Biochemist: Our target is 2-isopropylmalate synthase from Euryarchaeota, possibly just one domain, and the binder is an antibody Fv.

The target sequence: MDAVINAIRRAVSACAEDVILEEYHVDAVTGGTDALVEVRVKLSKEGKSITASGARTDIIMASVEAVMNGLNRLIREE

The starting design: VH: EVQLLQSGAELVRPGALVKLSCKASGFTFTKLYFHWVKQRPEQGLEWFGWIRPSKGRTIYDPKFQGKASITADTSSNTAYLQLSSLTSEDTAVYYCAGSRVTERHLAYWGQGTSVTVSS VL: DVLMTQTPLSLPVSLGDQASISCRSSQSYVDLFGNFVLEWYLQKPGQSPKLLIYKASNRFSGVPDRFSGSGSGTDFTLKISRVEAEDLGVYYCFQNANSSSTFGGGTKLEIK

Computed backbone of the complex, before any changes:
């Protein structure tokens, strides 16, 4: 188990190396008591850039989702 | 230590094409990024773009796209900047600068190449 | 387009004085570890630029500790605690991003 967890951490760290957050935008998707927050990010690595988004009721979780989606796309486009 | 040696001064006519070179030594060529930087007389620095020779990946500042072509030749450990359709606005010193692929900052600089475009 | 604004354009000082140079960017770039991609360079008369500071505050190898960088977001400062004659020249900030990189307009440090 520990070896599997450490491998995941190393893989994520490797794909995040030299990644720059170039744009970060937060928008409310709906108003009221159940508002969603949409976070859109532009990530770049070695001249490639991609945009990705996340939407949650919590800005931190929406941001994590957006960044993770962006990292996954950068990995696939290597 | 990494050394970047640039080609000699150029005196060229308007409308011509020039190709500047930057030869690297003291480190593995394919583990470097090469950047090109322009400095017009008594003016500041302008970044053109970079190349990663190991991947053939290039990025240009949009304002120089079409004017400049950045290439590299791994067999000669040399990066190149080609400038086309030269005008008086291209009269400048052109620097190559390098960084290791593991560290982005421009730690290594060539001595610069003076290009003079005259009628 | 990212704009980099340096102030002042010219900074006359006496030897031994503290000097402070400001750089403001129109857009903040940060890596996923929280480092700003802001660098400082010195170009002495007749020479190529030389790296002083990277990631806003890290001194490059061989740079004297009288040079310090600070700032975050879009506002950055280079300080020289005690100016020496060898420090004269033009200082440039540089935002070193993957898809775009931009130099500031420069600040000339000169003896009054």
């Amino acid at each position: 188990m520990d070896a599997v967890i450490n491998a995941i951490r190393r893989a994520v760290s490797a794909c995040a190396e030299d990644v720059i957050l170039e744009e970060y935008h937060v928008d409310a998707v709906t108003g009221g008591t159940d508002a969603l927050v949409e976070v859109r990010v532009k990530l770049s690595k070695e001249g490639k850039s991609i945009t990705a988004s996340g939407a949650r009721t919590d800005i931190i979780m929406a941001s994590v989702e957006a960044v993770m989606n962006g990292l996954n796309r950068l990995i696939r486009e290597e | 230590e990494v050394q970047l040696l640039q080609s000699g001064a150029e005196l060229v006519r308007p409308g011509a094409l020039v190709k500047l070179s930057c030869k690297a030594s003291g480190f593995t060529f394919t583990k470097l990024y090469f950047h090109w930087v322009k400095q017009r007389p008594e003016q500041g620095l302008e970044w053109f773009g970079w190349i990663r020779p190991s991947k053939g990946r290039t990025i240009y500042d949009p304002k120089f796209q079409g004017k400049a072509s950045i290439t590299a030749d791994t067999s000669s450990n040399t990066a190149y900047l080609q400038l086309s359709s030269l005008t008086s606005e291209d009269t400048a010193v052109y620097y190559c600068a390098g960084s290791r692929v593991t560290e982005r900052h421009l730690a290594y600089w060539g001595q610069g190449t003076s290009v003079t475009v005259s009628s | 387009d990212v704009l980099m604004t340096q102030t002042p354009l010219s900074l006359p000082v006496s030897l031994g004085d503290q000097a402070s140079i400001s750089c403001r960017s129109s857009q903040s770039y940060v890596d996923l570890f929280g480092n700003f991609v802001l660098e400082w360079y010195l170009q002495k008369p007749g020479q190529s630029p030389k790296l002083l500071i990277y990631k806003a505050s890290n001194r490059f190898s061989g740079v004297p500790d009288r040079f310090s960088g600070s700032g975050s977001g879009t506002d950055f400062t280079l300080k020289i605690s005690r100016v020496e004659a060898e420090d004269l020249g033009v200082y440039y900030c540089f935002q070193n991003a993957n898809s775009s990189s931009t130099f500031g307009g420069g600040t000339k440090l000169e003896i009054k």

How does it sit?

Structural biologist: Every structure and outcome here is a prediction; nothing is measured. Numbering runs sequentially along each chain, with H: and L: marking the antibody's heavy and light chains and target residues unprefixed.

The heavy chain surrounds Glu46, in a target loop, with H:Tyr33, H:Trp50, H:Arg52, H:Lys55 and H:Arg57. CDR-L1 follows the target's Ile20–Glu22 strand, making backbone hydrogen bonds from L:Val30 to Leu21 and from L:Leu32 to neighboring Val19. L:Leu32 also reaches helical Val67 and Leu71, while CDR-L3 adds polar contacts around Glu22 and Ser44.

Biochemist: With that as the template, what does H:Y33K/H:T102N do?

Structural biologist: H:Tyr33, in CDR-H1, lies against Glu46 and hydrogen-bonds to it; H:Thr102, in CDR-H3, has no lasting contact. Predicted affinity is essentially unchanged. The lysine pairs with Asp18, as does H:Arg104, and the asparagine grazes Glu17. However, H:Lys55 loses its salt bridge to Glu46, so gains may cancel losses. The template stays.

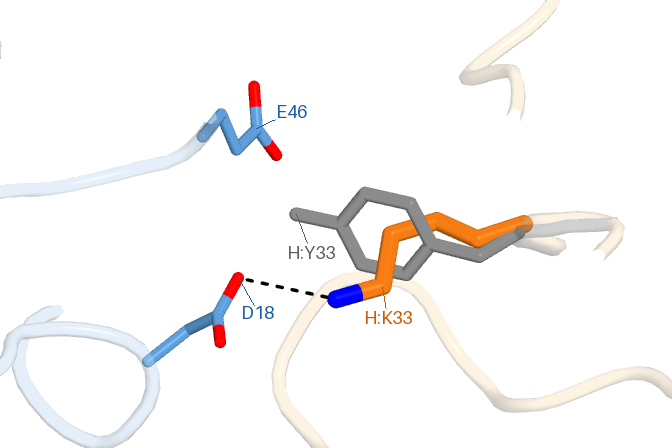
H:Y33K near Asp18 and Glu46, with the old binder overlaid on the new pose, the old side chain gray, the new one orange and target residues blue. These views use one predicted model apiece and draw its polar contacts as dashes; the text follows the consensus of the predictions, so the two can differ.

Biochemist: And L:N98T/L:S99Y, in CDR-L3?

Structural biologist: L:Asn98 hydrogen-bonds to Ser44 and the Asp18 backbone and rests against Lys45, while L:Ser99 hydrogen-bonds to Glu22. The mutant is predicted to weaken binding and is dropped. It finds no reliable pose, perhaps because two polar anchors change at once.

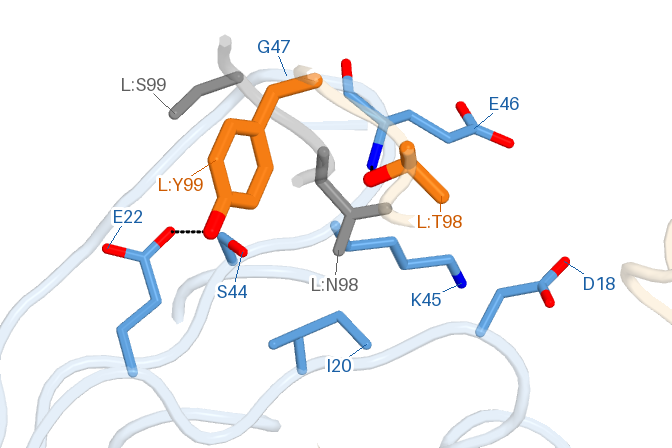
L:N98T/L:S99Y near Asp18, Glu22, Ser44 and Lys45.

Biochemist: What about L:S99F alone?

Structural biologist: That removes the serine hydroxyl next to Glu22. It is computed to be unfavorable, so the template stands. Again the pose is uncertain; in these surroundings, the ring may not make up for lost hydrogen bonding.

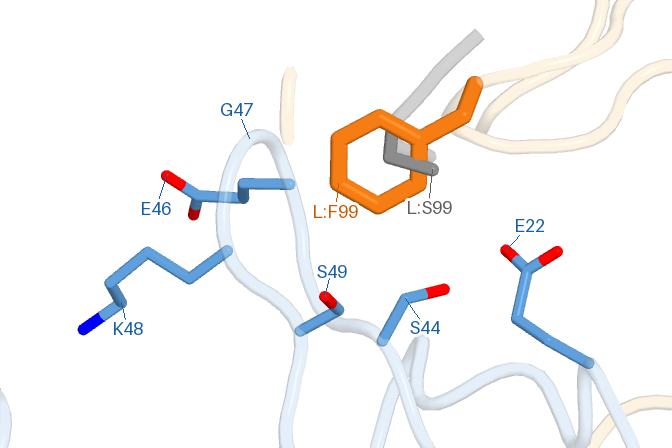
L:S99F near Glu22, Ser44 and Gly47.

Biochemist: How does H:R52H/H:T102N fare?

Structural biologist: H:Arg52, in CDR-H2, forms a salt bridge with Glu46, whereas H:Thr102 is unengaged. The modelled interface is about as good as before, and neither swap is kept. Histidine only brushes Glu46, but the backbone of H:Asn102 bonds to Asp18, possibly compensating.

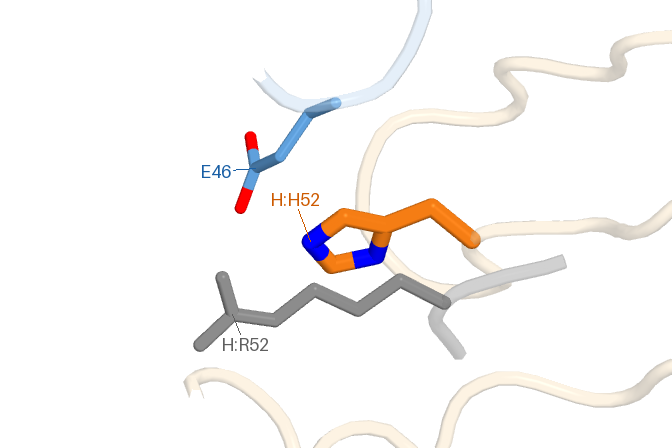
H:R52H beside Glu46.

Biochemist: Suppose we combine H:E103K/L:A97P/L:S99F?

Structural biologist: H:Glu103 has no stable partner, L:Ala97 skims Ile20 and Glu22, and L:Ser99 bonds to Glu22. Predicted affinity rises, and this becomes the template. H:Lys103 pairs with Glu17, L:Pro97 settles against Ile20, and L:Phe99 covers Ile20, Glu22, Ser44 and Gly47. Reversing a charge beside an acidic loop plausibly helps, as might covering hydrophobic Ile20. No swap can take sole credit, but since L:S99F was unfavorable alone, context evidently matters.

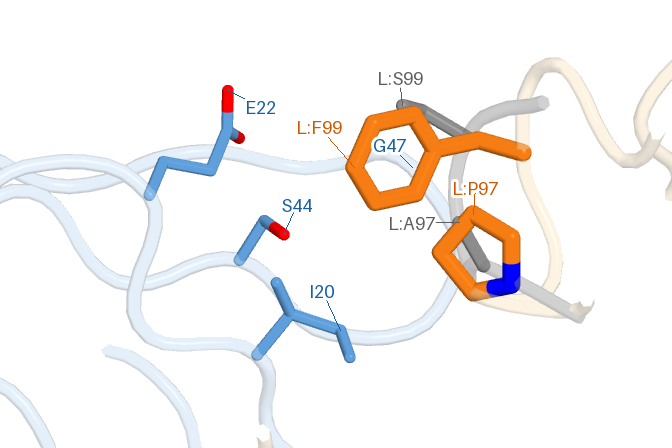
L:S99F and L:A97P near Ile20, Glu22, Ser44 and Gly47, with the old binder overlaid on the new pose.

Biochemist: On that template, what of H:Y33F/H:R52K/H:R57G?

Structural biologist: All three original residues engage Glu46; H:Arg52 now also pairs with Glu78, and H:Arg57 lies near the like-charged Lys48. The modelled interface deteriorates, and the mutant is set aside. Phenylalanine keeps the packing without the hydrogen bond, lysine bridges only to Glu46, and glycine has no steady contact. H:Lys103 also releases Glu17. The thinner polar network is a likely cause.

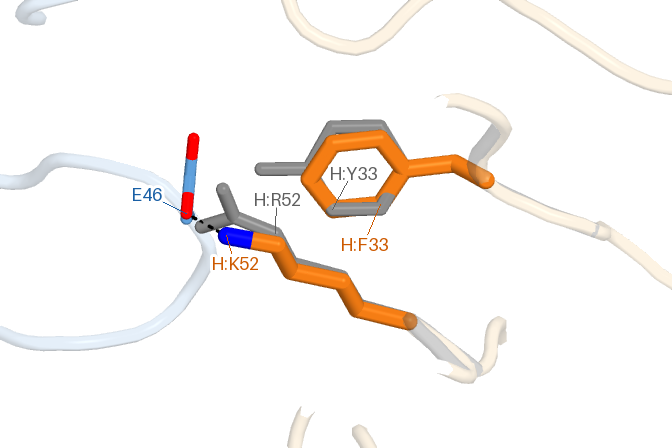
H:R52K and H:Y33F around Glu46, with the old binder overlaid on the new pose.

Biochemist: And H:R52S/H:V101F?

Structural biologist: H:Arg52 bridges to Glu46 and Glu78, while H:Val101 hardly reaches Asp18. This pair is predicted to destabilize the complex and is not retained. Serine loses both salt bridges, phenylalanine merely grazes Glu17, and H:Tyr33 lets go of Glu46. New ion pairs from H:Arg57 and H:Lys103 apparently cannot compensate.

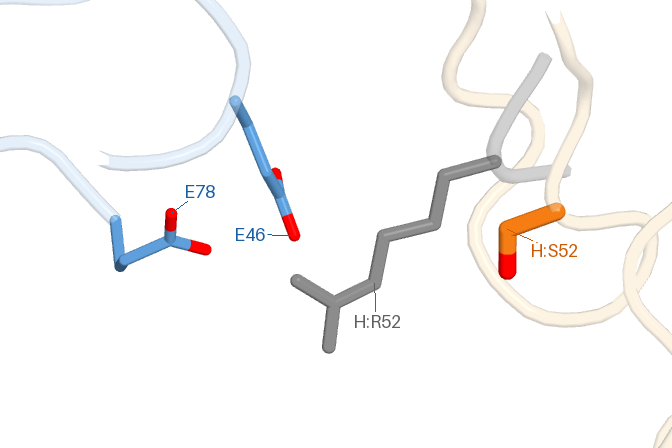
H:R52S near Glu46 and Glu78.

Biochemist: What happens with H:Y33R?

Structural biologist: It replaces the tyrosine that packs and bonds with Glu46. Predicted binding holds level, so the tyrosine stays. Arginine pairs with both Asp18 and Glu46, while H:Arg57 loses its packing on Glu46. Exposed salt bridges compete with water, which may explain why they add little here.

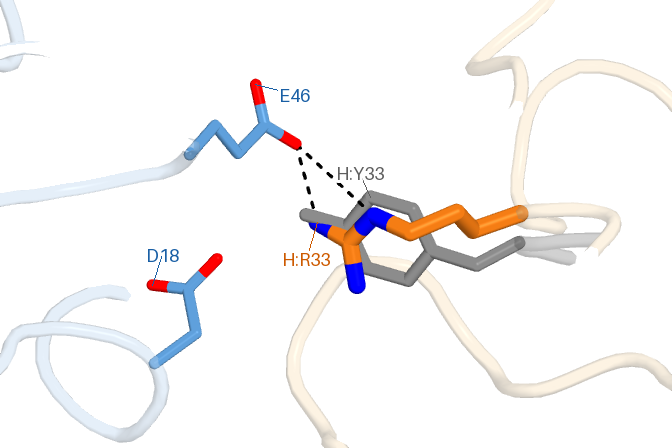
H:Y33R with Asp18 and Glu46.

Biochemist: Over in CDR-L1, what about L:F33D?

Structural biologist: L:Phe33 rests on Arg9, Val12, Ala16 and Glu17, with its backbone bonded to Arg9. Predicted affinity falls sharply, and the swap is discarded. No dependable pose emerges. Aspartate probably suits this spot poorly because it sacrifices the ring and brings negative charge toward Glu17.

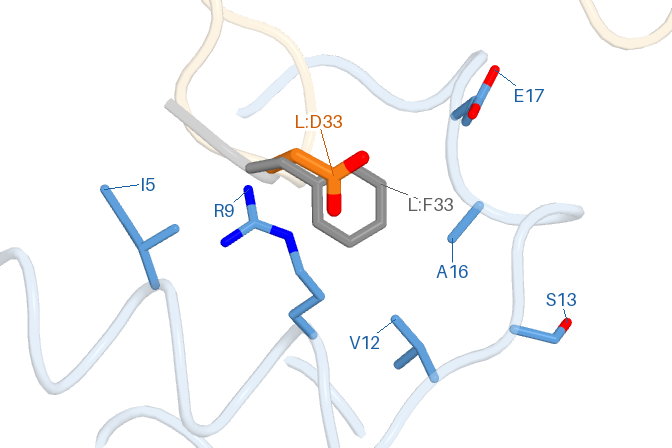
L:F33D near Arg9, Val12, Ala16 and Glu17, with the mutant overlaid on the earlier pose.

Biochemist: How about H:V101T/L:D31P/L:P97L?

Structural biologist: H:Val101 is barely in contact with Asp18, L:Asp31 skims Glu17 and Val19 through Leu21, and L:Pro97 sits on Ile20. The combination is computed to be strongly unfavorable and goes no further. Its pose is unresolved. Proline could distort the CDR-L1 backbone that runs along the target strand, though the three effects cannot be separated.

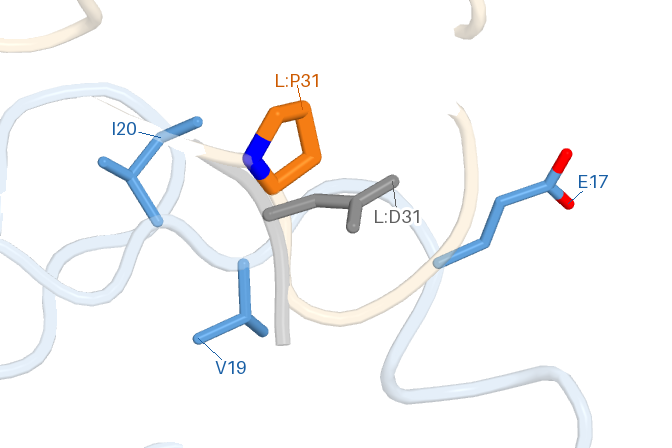
L:D31P near Glu17, Val19 and Ile20.

Biochemist: What does H:Y33R/H:R104K give?

Structural biologist: H:Tyr33 holds Glu46; H:Arg104 bonds to the backbones of Glu17 and Asp18 and lies against Asp18 and Ile20. The mutant is computed to be roughly neutral, leaving the template in place. H:Arg33 again bridges to Asp18 and Glu46, while H:Lys104 retains only the Glu17 bond. Since H:Y33R alone was neutral too, the other H:Arg104 contacts seem dispensable here.

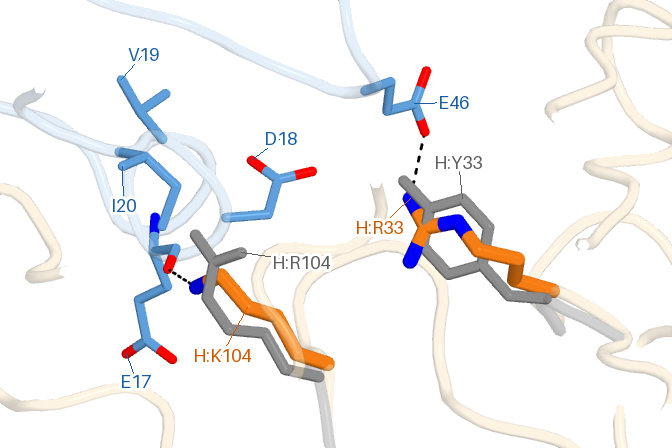
H:R104K and H:Y33R near Glu17, Asp18, Ile20 and Glu46.

Biochemist: And H:W50Y/L:V37I?

Structural biologist: H:Trp50 leans on Glu46, and L:Val37 on Ile20. These swaps are predicted to weaken binding and are left behind. Isoleucine still meets Ile20, but tyrosine scarcely reaches Glu46. The smaller ring may be responsible, although crowding by isoleucine cannot be excluded.

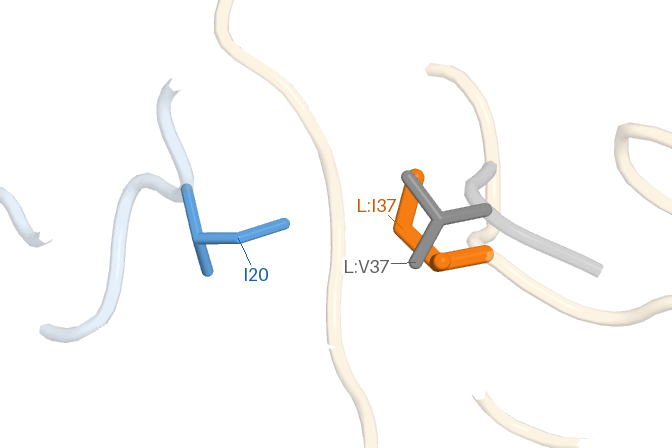
L:V37I beside Ile20.

Biochemist: What about L:F33H?

Structural biologist: That replaces the ring lying across Arg9, Val12, Ala16 and Glu17. Predicted affinity hardly moves, and phenylalanine remains. Histidine keeps only the backbone bond to Arg9, and CDR-H3 loses contacts, while L:Tyr29, L:Leu32 and H:Ile59 gain packing. So aspartate's large penalty may reflect its charge more than lost packing.

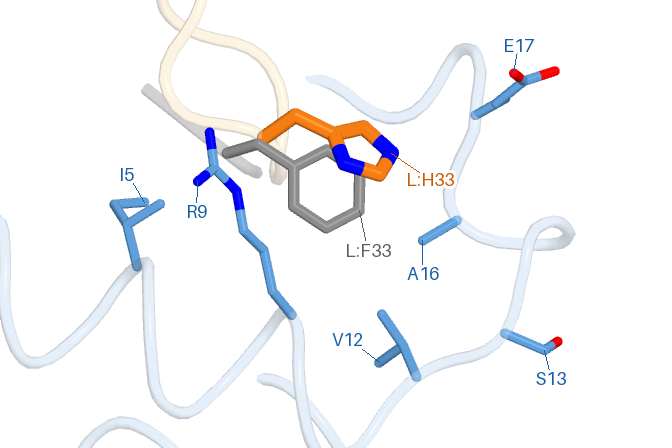
L:F33H near Arg9, Val12, Ala16 and Glu17.

Biochemist: What does H:T102N do by itself?

Structural biologist: In this template, H:Thr102 just brushes Glu17. The modelled interface improves, and the swap is carried forward. Asparagine nestles against Cys15 and hydrogen-bonds to Lys45, its amide presumably reaching farther than threonine's hydroxyl. L:Leu32 also regains its backbone bond to Val19. Neither earlier mutant carrying this swap showed the Cys15 and Lys45 contacts, so its value probably depends on its neighbors.

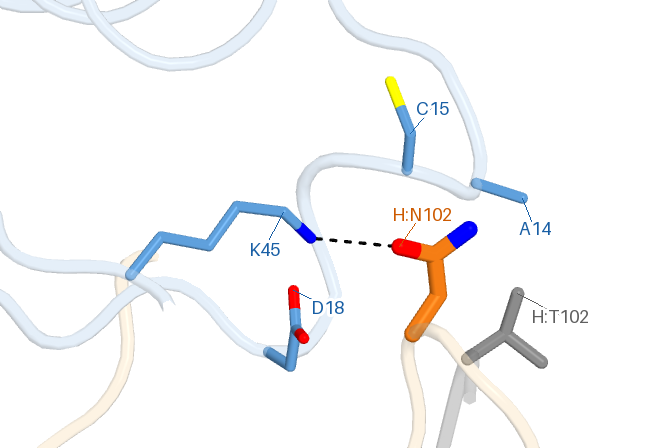
H:T102N near Cys15, Asp18 and Lys45.

Biochemist: From there, what about H:Y33K/H:K55L?

Structural biologist: H:Tyr33 now hydrogen-bonds to both Asp18 and Glu46, and H:Lys55 lies against Glu78, bonding to its backbone. The pair is predicted to stabilize the complex and becomes the template. H:Lys33 forms salt bridges with both acids, and leucine keeps the Glu78 packing, although the Val19 backbone bond disappears again. The charge pairing looks apt, but earlier mutants with a base at H:33 were neutral, so leucine or the altered surroundings may matter as much.

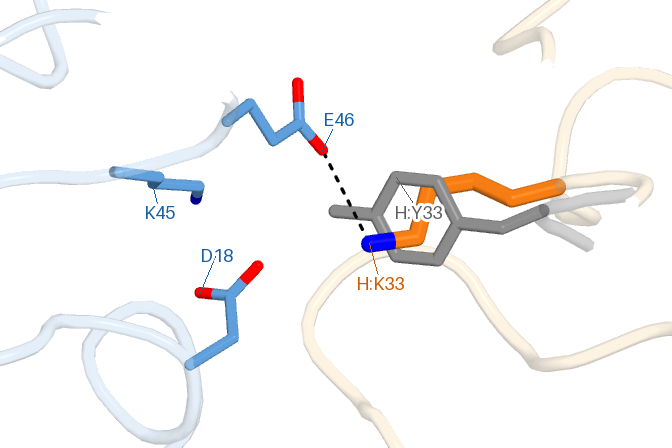
H:Y33K near Asp18, Lys45 and Glu46.

Biochemist: And H:R52Q/H:L55R/L:V30Y?

Structural biologist: H:Arg52 bridges to Glu46 and Glu78 despite nearby Lys45, H:Leu55 touches Glu78, and L:Val30 pairs with the Leu21 backbone. The modelled interface deteriorates markedly, so the template is kept. Glutamine makes no lasting contact, H:Arg55 takes over both salt bridges, and tyrosine preserves the backbone bond. But H:Lys33 loses Glu46, and H:Asn102 loses Cys15 and Lys45. Relocating the charge may disrupt the wider network, though the bulky tyrosine could contribute.

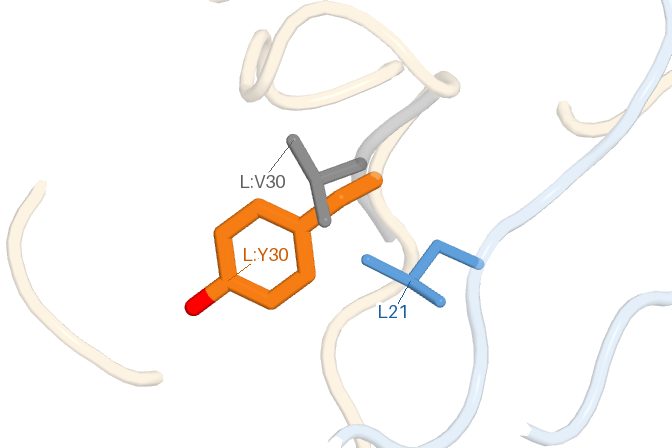
L:V30Y beside Leu21.

Biochemist: Which design comes out best overall?

Structural biologist: The one carrying H:Y33K/H:K55L/H:T102N/H:E103K/L:A97P/L:S99F. It is predicted to bind far more strongly than the start, with moderate confidence in the modelled interface.

Its sequence: VH: EVQLLQSGAELVRPGALVKLSCKASGFTFTKLKFHWVKQRPEQGLEWFGWIRPSLGRTIYDPKFQGKASITADTSSNTAYLQLSSLTSEDTAVYYCAGSRVNKRHLAYWGQGTSVTVSS VL: DVLMTQTPLSLPVSLGDQASISCRSSQSYVDLFGNFVLEWYLQKPGQSPKLLIYKASNRFSGVPDRFSGSGSGTDFTLKISRVEAEDLGVYYCFQNPNFSSTFGGGTKLEIK

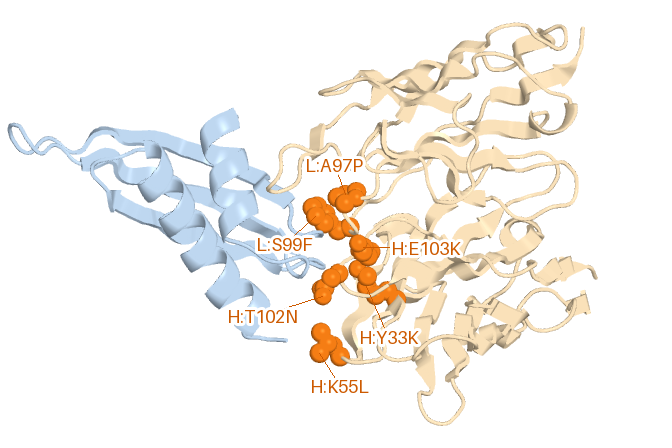
The whole final complex, with the target pale blue, the binder pale orange and side chains that differ from the start as orange spheres.

Biochemist: So what does this target want from a binder?

Structural biologist: The predictions favor positive side chains facing its acids: H:Lys33 between Asp18 and Glu46, H:Arg52 between Glu46 and Glu78, H:Arg57 at Glu46, and H:Lys103 at Glu17. More charge is not automatically better, and leucine serves at H:55. They also favor a broad ring at H:50 against Glu46 and an amide at H:102 reaching Cys15 and Lys45.

On the light chain, they favor backbone pairing between L:Val30 and Leu21, with hydrophobic side chains alongside: L:Tyr29, L:Val37 and L:Pro97 around Ile20, and L:Leu32 on Val19, Val67 and Leu71. Either phenylalanine or histidine suits L:33, while phenylalanine at L:99 depends on context and has no steady contact in the final model.

The clearest thing to avoid is aspartate at L:33. Proline at L:31, serine or glutamine at H:52, and stripping polar groups from around Glu46 are also suspect, though those predicted losses all come from combined swaps.